Researcher: The target is a stress-response A/B barrel domain-containing protein from Mycobacteriales, possibly just one domain of it.

Target sequence: MPVIHVVTFTFAPDVADEVMADLGAALDDFAPRTGAIRYYHGPDIGVRDGNAHYAVTAVFEGRNAFLDYISDPEHLRLIRDKVAPHLQSRSAVQFDVAPDGFNSPRDAAVFGSAR

The starting binder is a nanobody, numbered sequentially along its chain: EVQLVESGGGLVQPGGSLRLSCAASGRADLLLSMAWFRQAPGQEREFVAGIRVANGATLYADSVRGRFTNSRDNSKNTLYLQMNSLRAEDTAVYYCAASHDLLQNRNEYRNNSAYWGQGTLVTVSS

Backbone model:
């Protein structure tokens, strides 16, 4: 059963834009090796006060693919070098999703539900 | 794989001081969180202090705040616990713990620490 992983990062108040750009470049480079079916990341778009600063969201084939991702030494080095020095707090969740369990009419039309 | 080895335990009188060490080896350069726990006979293992490796930020249990100091020598991958003003209730086996995760609170340190040492005994007695 596919797993969606969501994590948000809140950085120190005076974090430079360079930090988030550097993180984004590292995640772009790493993305093909994550084992994720889909791998998205980016800074908060800045339209609401009080949001976290940066997010990663990804779809894995199952729990084992997610567990391989979080224990991967390349991922650990990325977190150590690009996230941990600047991090104030983080929040994360993983949840199971049926393979064709889309809740958007657009996604349902694109991926085609037989029912 | 990470191995943790504690040292520095011993017998000390009330009001005395001890310094515990935890040497980390193996893939210790990827550790992001380290902590001290302790367990007295017949008690559950309890959180003492946690530290984030990257910035040295430390979280203390209320029972030790102001008396214990958690610190780390990054060049040696060694965690220290300076224990001052020791009391009889500080008598316990002290354990070092570590994780590759960014741990934020005492429950995360308890539940998500992947590596544990064998412990070092501290006895506070007259």

Where does it sit?

Modeller: Against a helical stretch of the target and the loop and strand that follow. All structures and effects here are computed, not measured.

In CDR1, D29 pairs with target R80, L30 rests on target P73, L76 and R77, and L32 on target I79 and R80. In CDR2, R52 hydrogen-bonds to the target's L87 backbone and A54 meets its A84. In CDR3, H100 lies against target L76, while L102, Q104 and E108 all reach target R90.

Researcher: Sort A57→L, in CDR2, into one of three bins: stronger binder, weaker binder or no change.

Modeller: No real change is predicted. Neither alanine nor leucine holds a steady contact with the target, so the extra hydrophobic bulk seems to go unused. We keep the starting design.

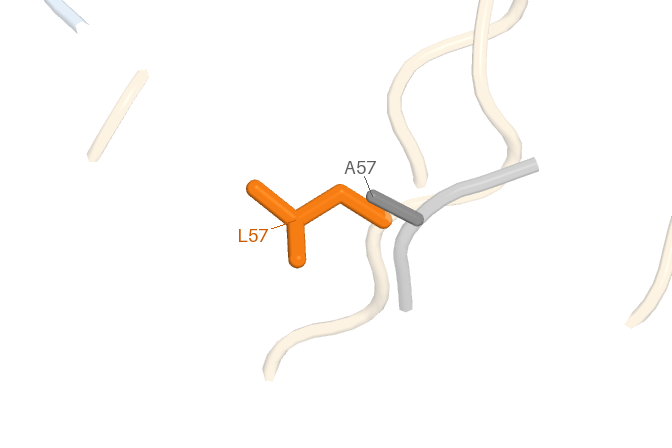
A57→L, with no target residue near enough to draw; close-ups show old side chains in gray, new ones in orange and target residues in blue. The close-ups each come from a single predicted structure, whose polar contacts are dashed; the description keeps to bonds found in a majority of the models.

Researcher: Estimate whether D29→Y, in CDR1, improves, impairs or maintains binding.

Modeller: It likely impairs it greatly. D29 makes a salt bridge and a backbone hydrogen bond with target R80, whereas the mutant has no reliable placement. Tyrosine is bulky and uncharged, so I infer that this spot favors a small acid opposite the arginine.

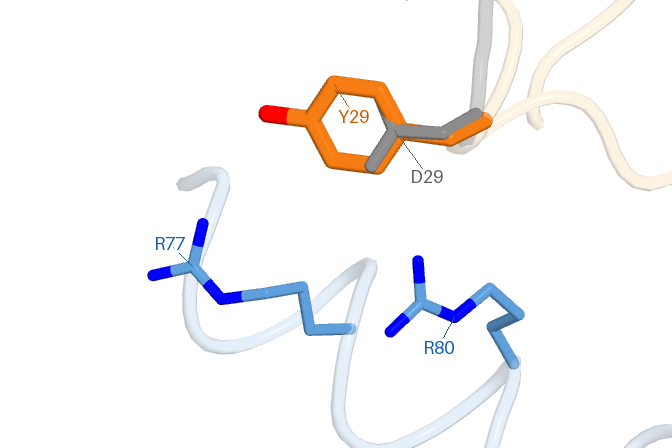
D29→Y beside target R77 and R80.

Researcher: Could you check whether R27→K, D29→S, L30→I and L102→Y give the target a stronger partner?

Modeller: No, a far weaker one is predicted, with no dependable binding position. R27 only grazes target P73, but D29's charge, L30's fit against the helix and L102's fit against target I79, A84 and L87 all change together. Losing the salt bridge is one plausible cause.

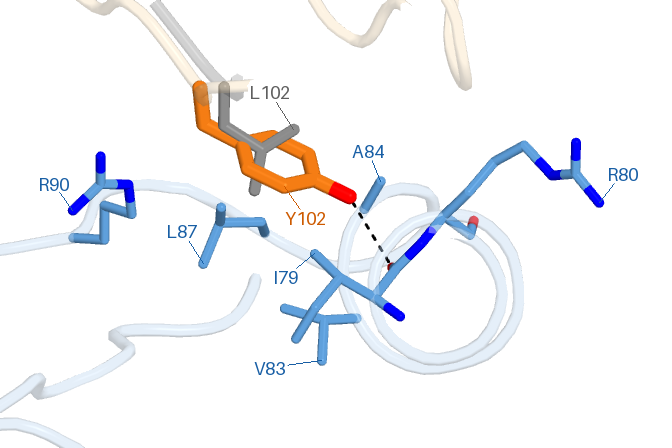
L102→Y among target I79, V83, A84, L87 and R90.

Researcher: Which bin for R27→K, D29→N, L32→Y and L102→I?

Modeller: Much weaker binder, by prediction, and its placement is uncertain. Asparagine keeps aspartate's size but lacks the charge for target R80. Tyrosine adds bulk where L32 meets the helix, and isoleucine branches closer to the backbone than L102. Any of these could contribute.

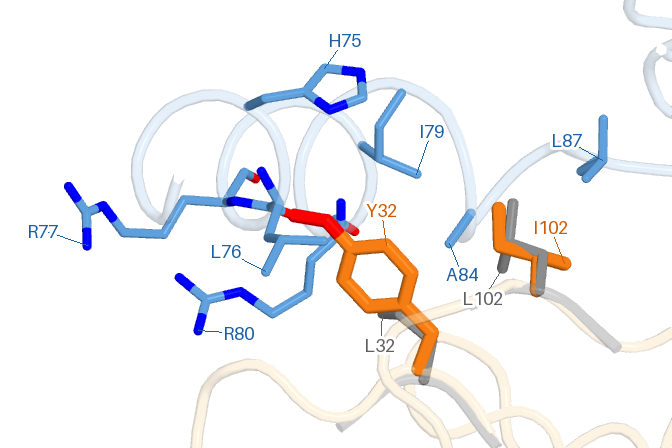
L102→I and L32→Y near target I79, R80, A84 and L87.

Researcher: What is your estimate for R27→L, L32→F and R52→V?

Modeller: They likely impair binding, and no convincing pose emerges even with D29 intact. Valine cannot supply R52's side-chain hydrogen bond to the target's L87 backbone, and phenylalanine may crowd target I79 and R80. I can't separate those effects from R27→L.

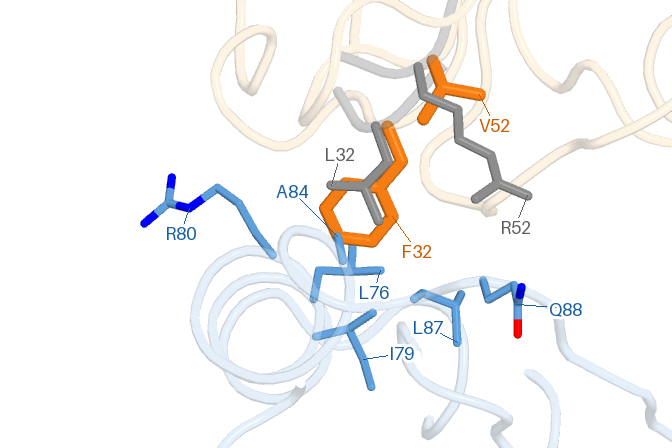
L32→F and R52→V near target I79, R80, L87 and Q88.

Researcher: Do L32→Y, H100→M and Q104→E make a stronger partner?

Modeller: No, a much weaker one is expected, with no settled position on the target. H100's ring lies against target L76, and Q104 hydrogen-bonds to the backbone of target R90. Glutamate might look suited to an arginine, but it lacks glutamine's hydrogen-bond donor. Another ring at binder position 32 may also hurt.

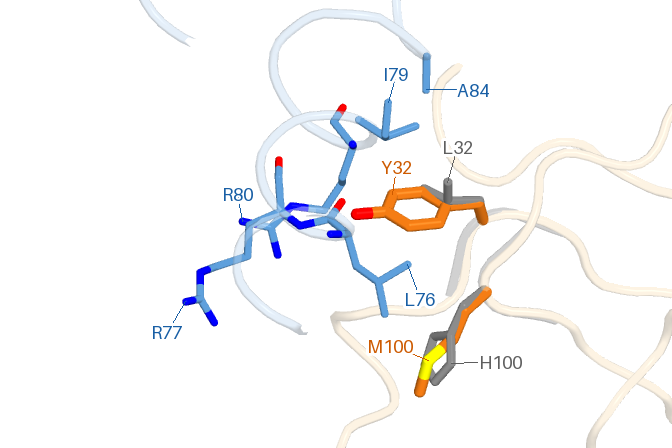
L32→Y and H100→M, laid onto the earlier design's pose, near target L76, I79 and R80.

Researcher: How would you sort R27→G, L32→D and L102→F?

Modeller: Essentially no change in predicted binding. G27 has no steady contact, and D32 gives up leucine's packing on target I79 and R80, merely brushing A84. F102 lies against target L87, S89 and R90, and binder R52 gains a hydrogen bond to the target's A84 backbone. Gains and losses may cancel. The starting design stays.

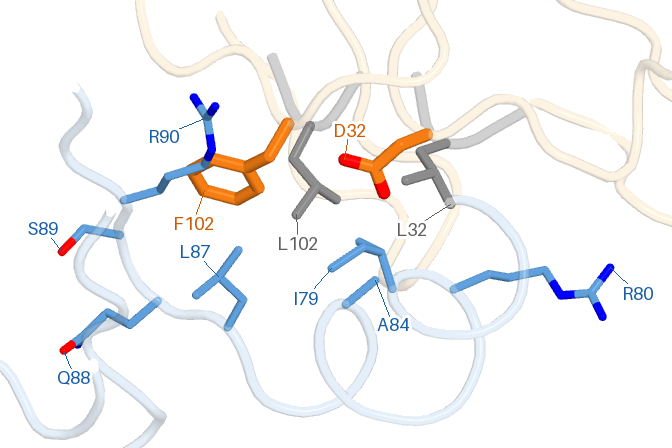
L102→F and L32→D near target I79, R80, L87 and R90.

Researcher: Does L102→F alone improve, impair or maintain binding?

Modeller: It likely improves it, and this becomes the best design so far. F102 keeps the backbone hydrogen bond to target R90 and packs against L87 and R90, where a flat ring could suit both the leucine and the arginine's long side chain. Contacts with target I79 and A84 drop away, including binder L32's with I79, so the contacts explain the gain only partly. The result suggests that R27→G and L32→D together offset it in the previous mutant.

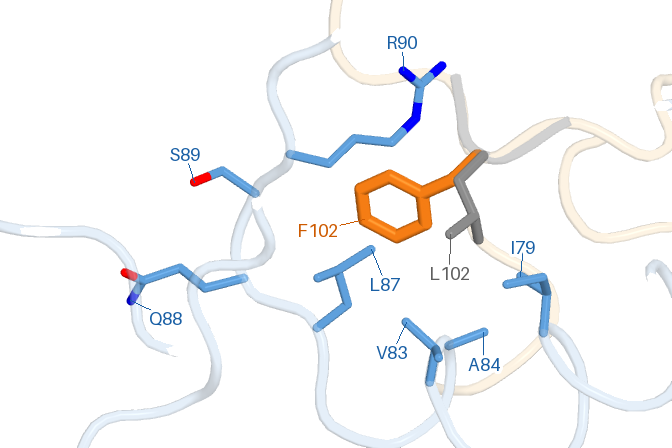
L102→F near target L87, S89 and R90.

Researcher: With F102 in place, do R27→S, L30→I and Q104→Y give a stronger partner?

Modeller: No, a far weaker one in the prediction, without a trustworthy pose. R27 and L30 now both rest on target P73, with L30 also covering L76, R77 and R80, while Q104 holds the target's strand at S89 and R90. Disturbing both ends of the interface may be too much.

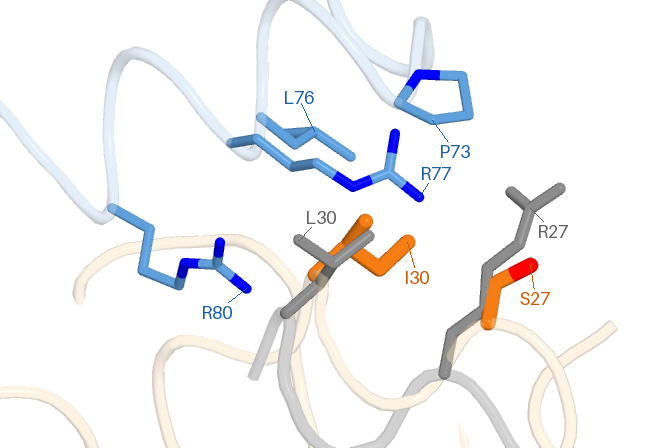
L30→I and R27→S by target P73, L76, R77 and R80.

Researcher: Which bin does E108→Q, in CDR3, fall into?

Modeller: No appreciable change is predicted. E108 forms a salt bridge with target R90 in the starting design, but has no steady contact in the best design so far, and neither does glutamine. The charge appears dispensable here, and the mutation isn't kept.

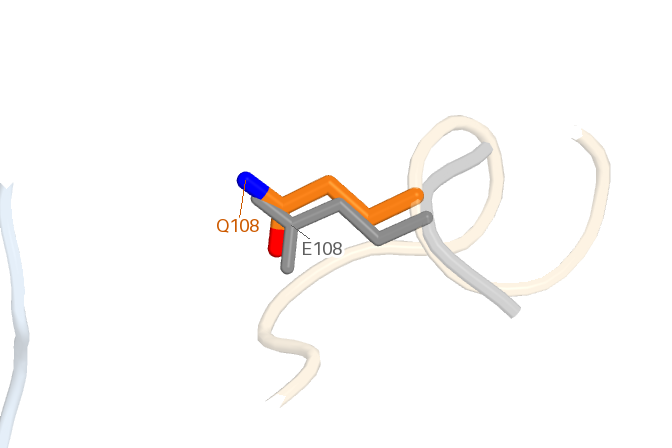
E108→Q, with no target residue close enough to draw.

Researcher: Estimate the effect of R52→L, H100→F, Q104→I and N111→R.

Modeller: They likely impair binding severely. F100 still meets target L76, and position 111 stays clear of the target. But R52's hydrogen bond, now to the target's Q88 backbone, disappears, as does Q104's to the R90 backbone. Neither L52 nor I104 makes a replacement contact, which probably loosens the hold on the strand.

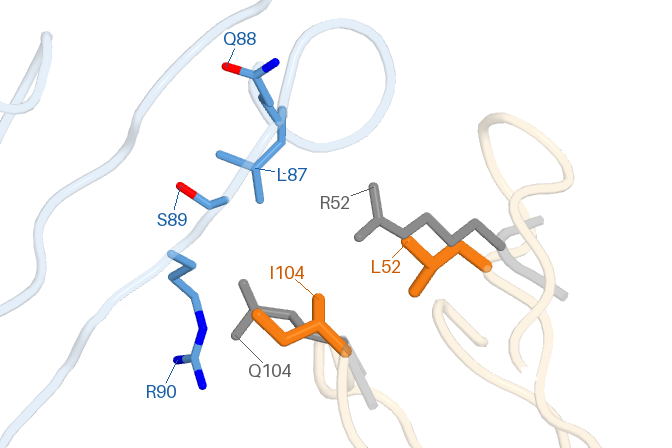
Q104→I and R52→L near target L87, Q88, S89 and R90.

Researcher: Could you check L32→F, R52→S, H100→N and F102→W for a stronger partner?

Modeller: The prediction is a much weaker one, with no credible placement. Serine is probably too short to reach target Q88, and asparagine offers target L76 less surface than histidine. The larger side chains at binder positions 32 and 102 may not fit against target R80 and L87. No single cause stands out.

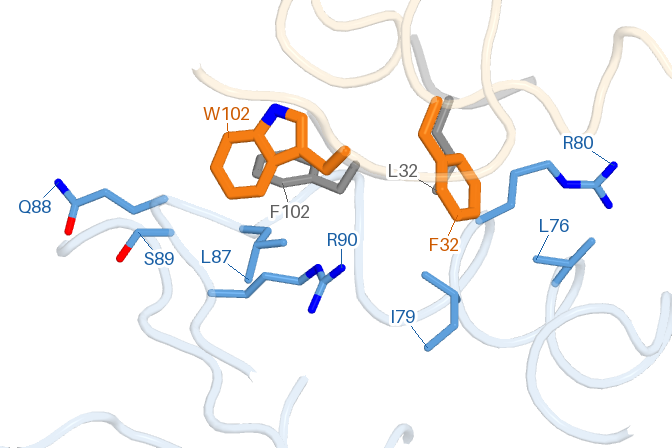
F102→W and L32→F near target R80, L87 and R90.

Researcher: Sort R52→W, D101→E and S113→A for me.

Modeller: Stronger binder, as modelled, and all three carry forward. W52 trades arginine's hydrogen bond for packing against target L87 and Q88. Binder N55 gains a hydrogen bond to the target's L87 backbone, and F102 now also reaches target I79 and V83. E101 just brushes target R90, and A113 has no steady contact. A broad ring may cover this edge of the strand in a way that valine, leucine and serine cannot, though no mutant isolates it.

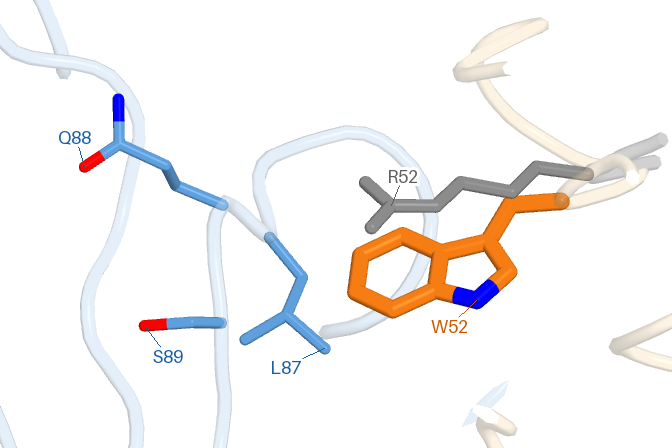
R52→W against target L87, Q88 and S89.

Researcher: What do you estimate for D29→E, A54→V, H100→D and F102→P?

Modeller: They likely impair binding heavily, leaving the pose unresolved. Proline removes the ring that covers target I79, V83, A84, L87 and R90, and it has no backbone NH to donate. Aspartate puts a charge beside hydrophobic target L76, valine may crowd target A84, and glutamate lengthens the acid facing target R80. The blame could be shared.

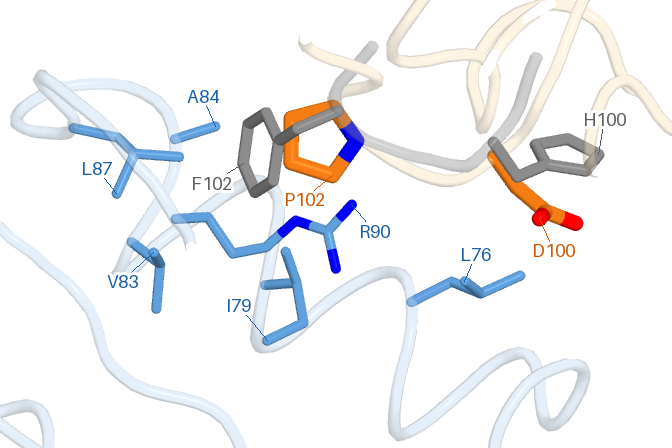
F102→P and H100→D near target L76, I79, V83 and L87.

Researcher: Do S33→T, A57→L, R106→E and E108→Q give a stronger partner than the best design so far?

Modeller: Yes, a stronger one is predicted, and all four are kept. The contacts don't explain why. L57 only skims target L87 and Q88, while T33, E106 and Q108 have no steady contact. E108's salt bridge to target R90, which has returned by this stage, is lost, along with F102's backbone hydrogen bond to it. A57→L and E108→Q each make little difference alone in earlier designs, so the other mutations or the changed surroundings may matter.

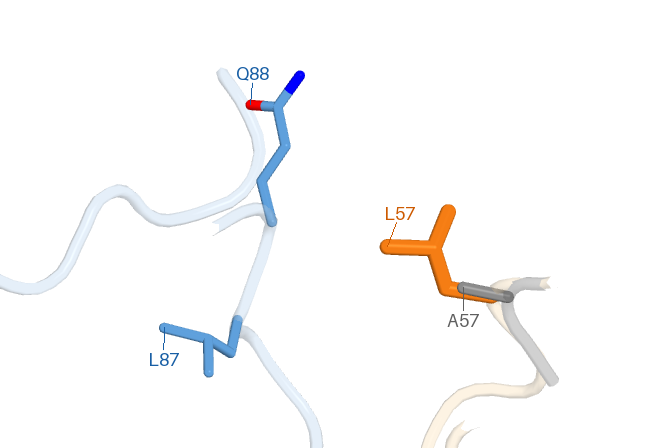
A57→L near target L87 and Q88.

Researcher: Which bin for D29→E, F102→L, R110→K and A113→S?

Modeller: Far weaker binder, according to the prediction. E29 keeps the backbone hydrogen bond to target R80 but loses the salt bridge despite its charge, and binder L30 also loses touch with R80. L102 meets only target A84, whereas phenylalanine also covers I79, V83 and L87. Positions 110 and 113 stay off the target, so I suspect these mild-looking swaps at 29 and 102.

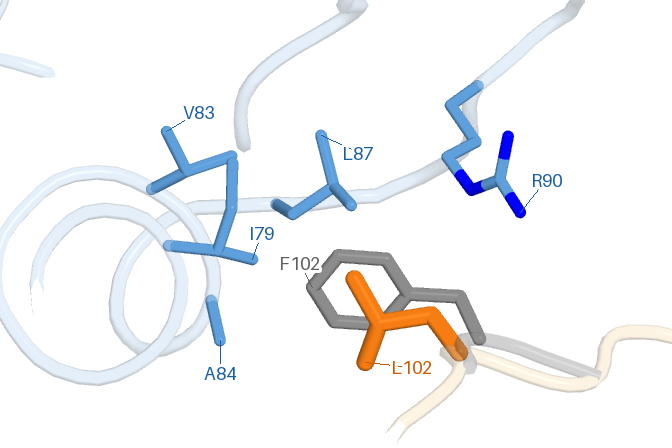
F102→L among target I79, V83, A84, L87 and R90.

Researcher: Do L32→M, W52→V, A54→Y and N55→F improve, impair or maintain binding?

Modeller: They likely impair it greatly, and the mutant finds no reliable position. Valine removes the ring lying on target L87 and Q88. Tyrosine may be too large where A54 nestles against target A84 and P85, and phenylalanine cannot replace N55's hydrogen bonds to the target's A84 and L87 backbone. L32→M also alters the contact with target R80, so the effects are entangled.

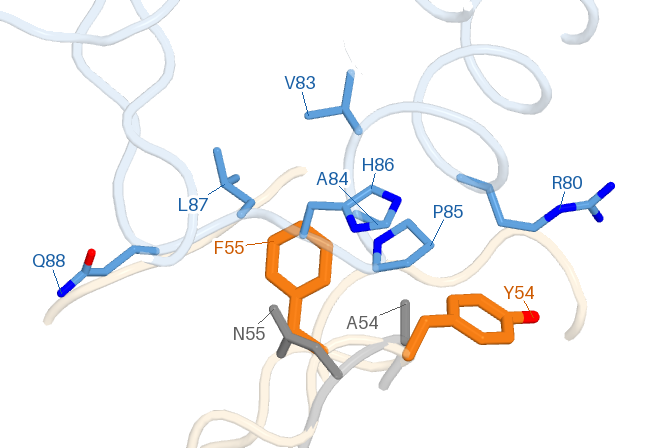
N55→F and A54→Y, laid onto the earlier design's pose, near target A84, P85 and L87.

Researcher: Which design comes out best overall?

Modeller: The one carrying S33→T, R52→W, A57→L, D101→E, L102→F, R106→E, E108→Q and S113→A. Its predicted binding is far better than the starting design's, and its interface is modelled with confidence.

Final sequence: EVQLVESGGGLVQPGGSLRLSCAASGRADLLLTMAWFRQAPGQEREFVAGIWVANGLTLYADSVRGRFTNSRDNSKNTLYLQMNSLRAEDTAVYYCAASHEFLQNENQYRNNAAYWGQGTLVTVSS

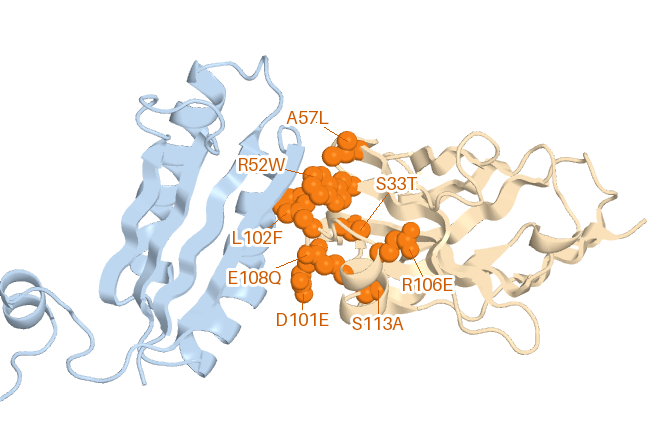
The whole final complex, with the target pale blue, the binder pale orange and side chains that differ from the start as orange spheres.

Researcher: So what does this target want from a binder?

Modeller: Along the target's helix, the predictions favor aspartate at binder position 29 to pair with R80, leucines at 30 and 32 against L76, R77 and R80, and histidine at 100 on L76. They favor phenylalanine at binder position 102 over the target's hydrophobic I79, V83, A84 and L87.

Along the target's loop and strand, they favor tryptophan at binder position 52 on L87 and Q88, a small alanine at 54, and amides at 55 and 104 to hydrogen-bond with the target's backbone. An acid at 108 appears unnecessary.

They disfavor mutants that replace D29, even with glutamate, put a ring at 32, shrink 52 or remove those amides. D29 and F102 have support from single mutations, while the other interface preferences are inferred from contacts and grouped mutations and are less certain.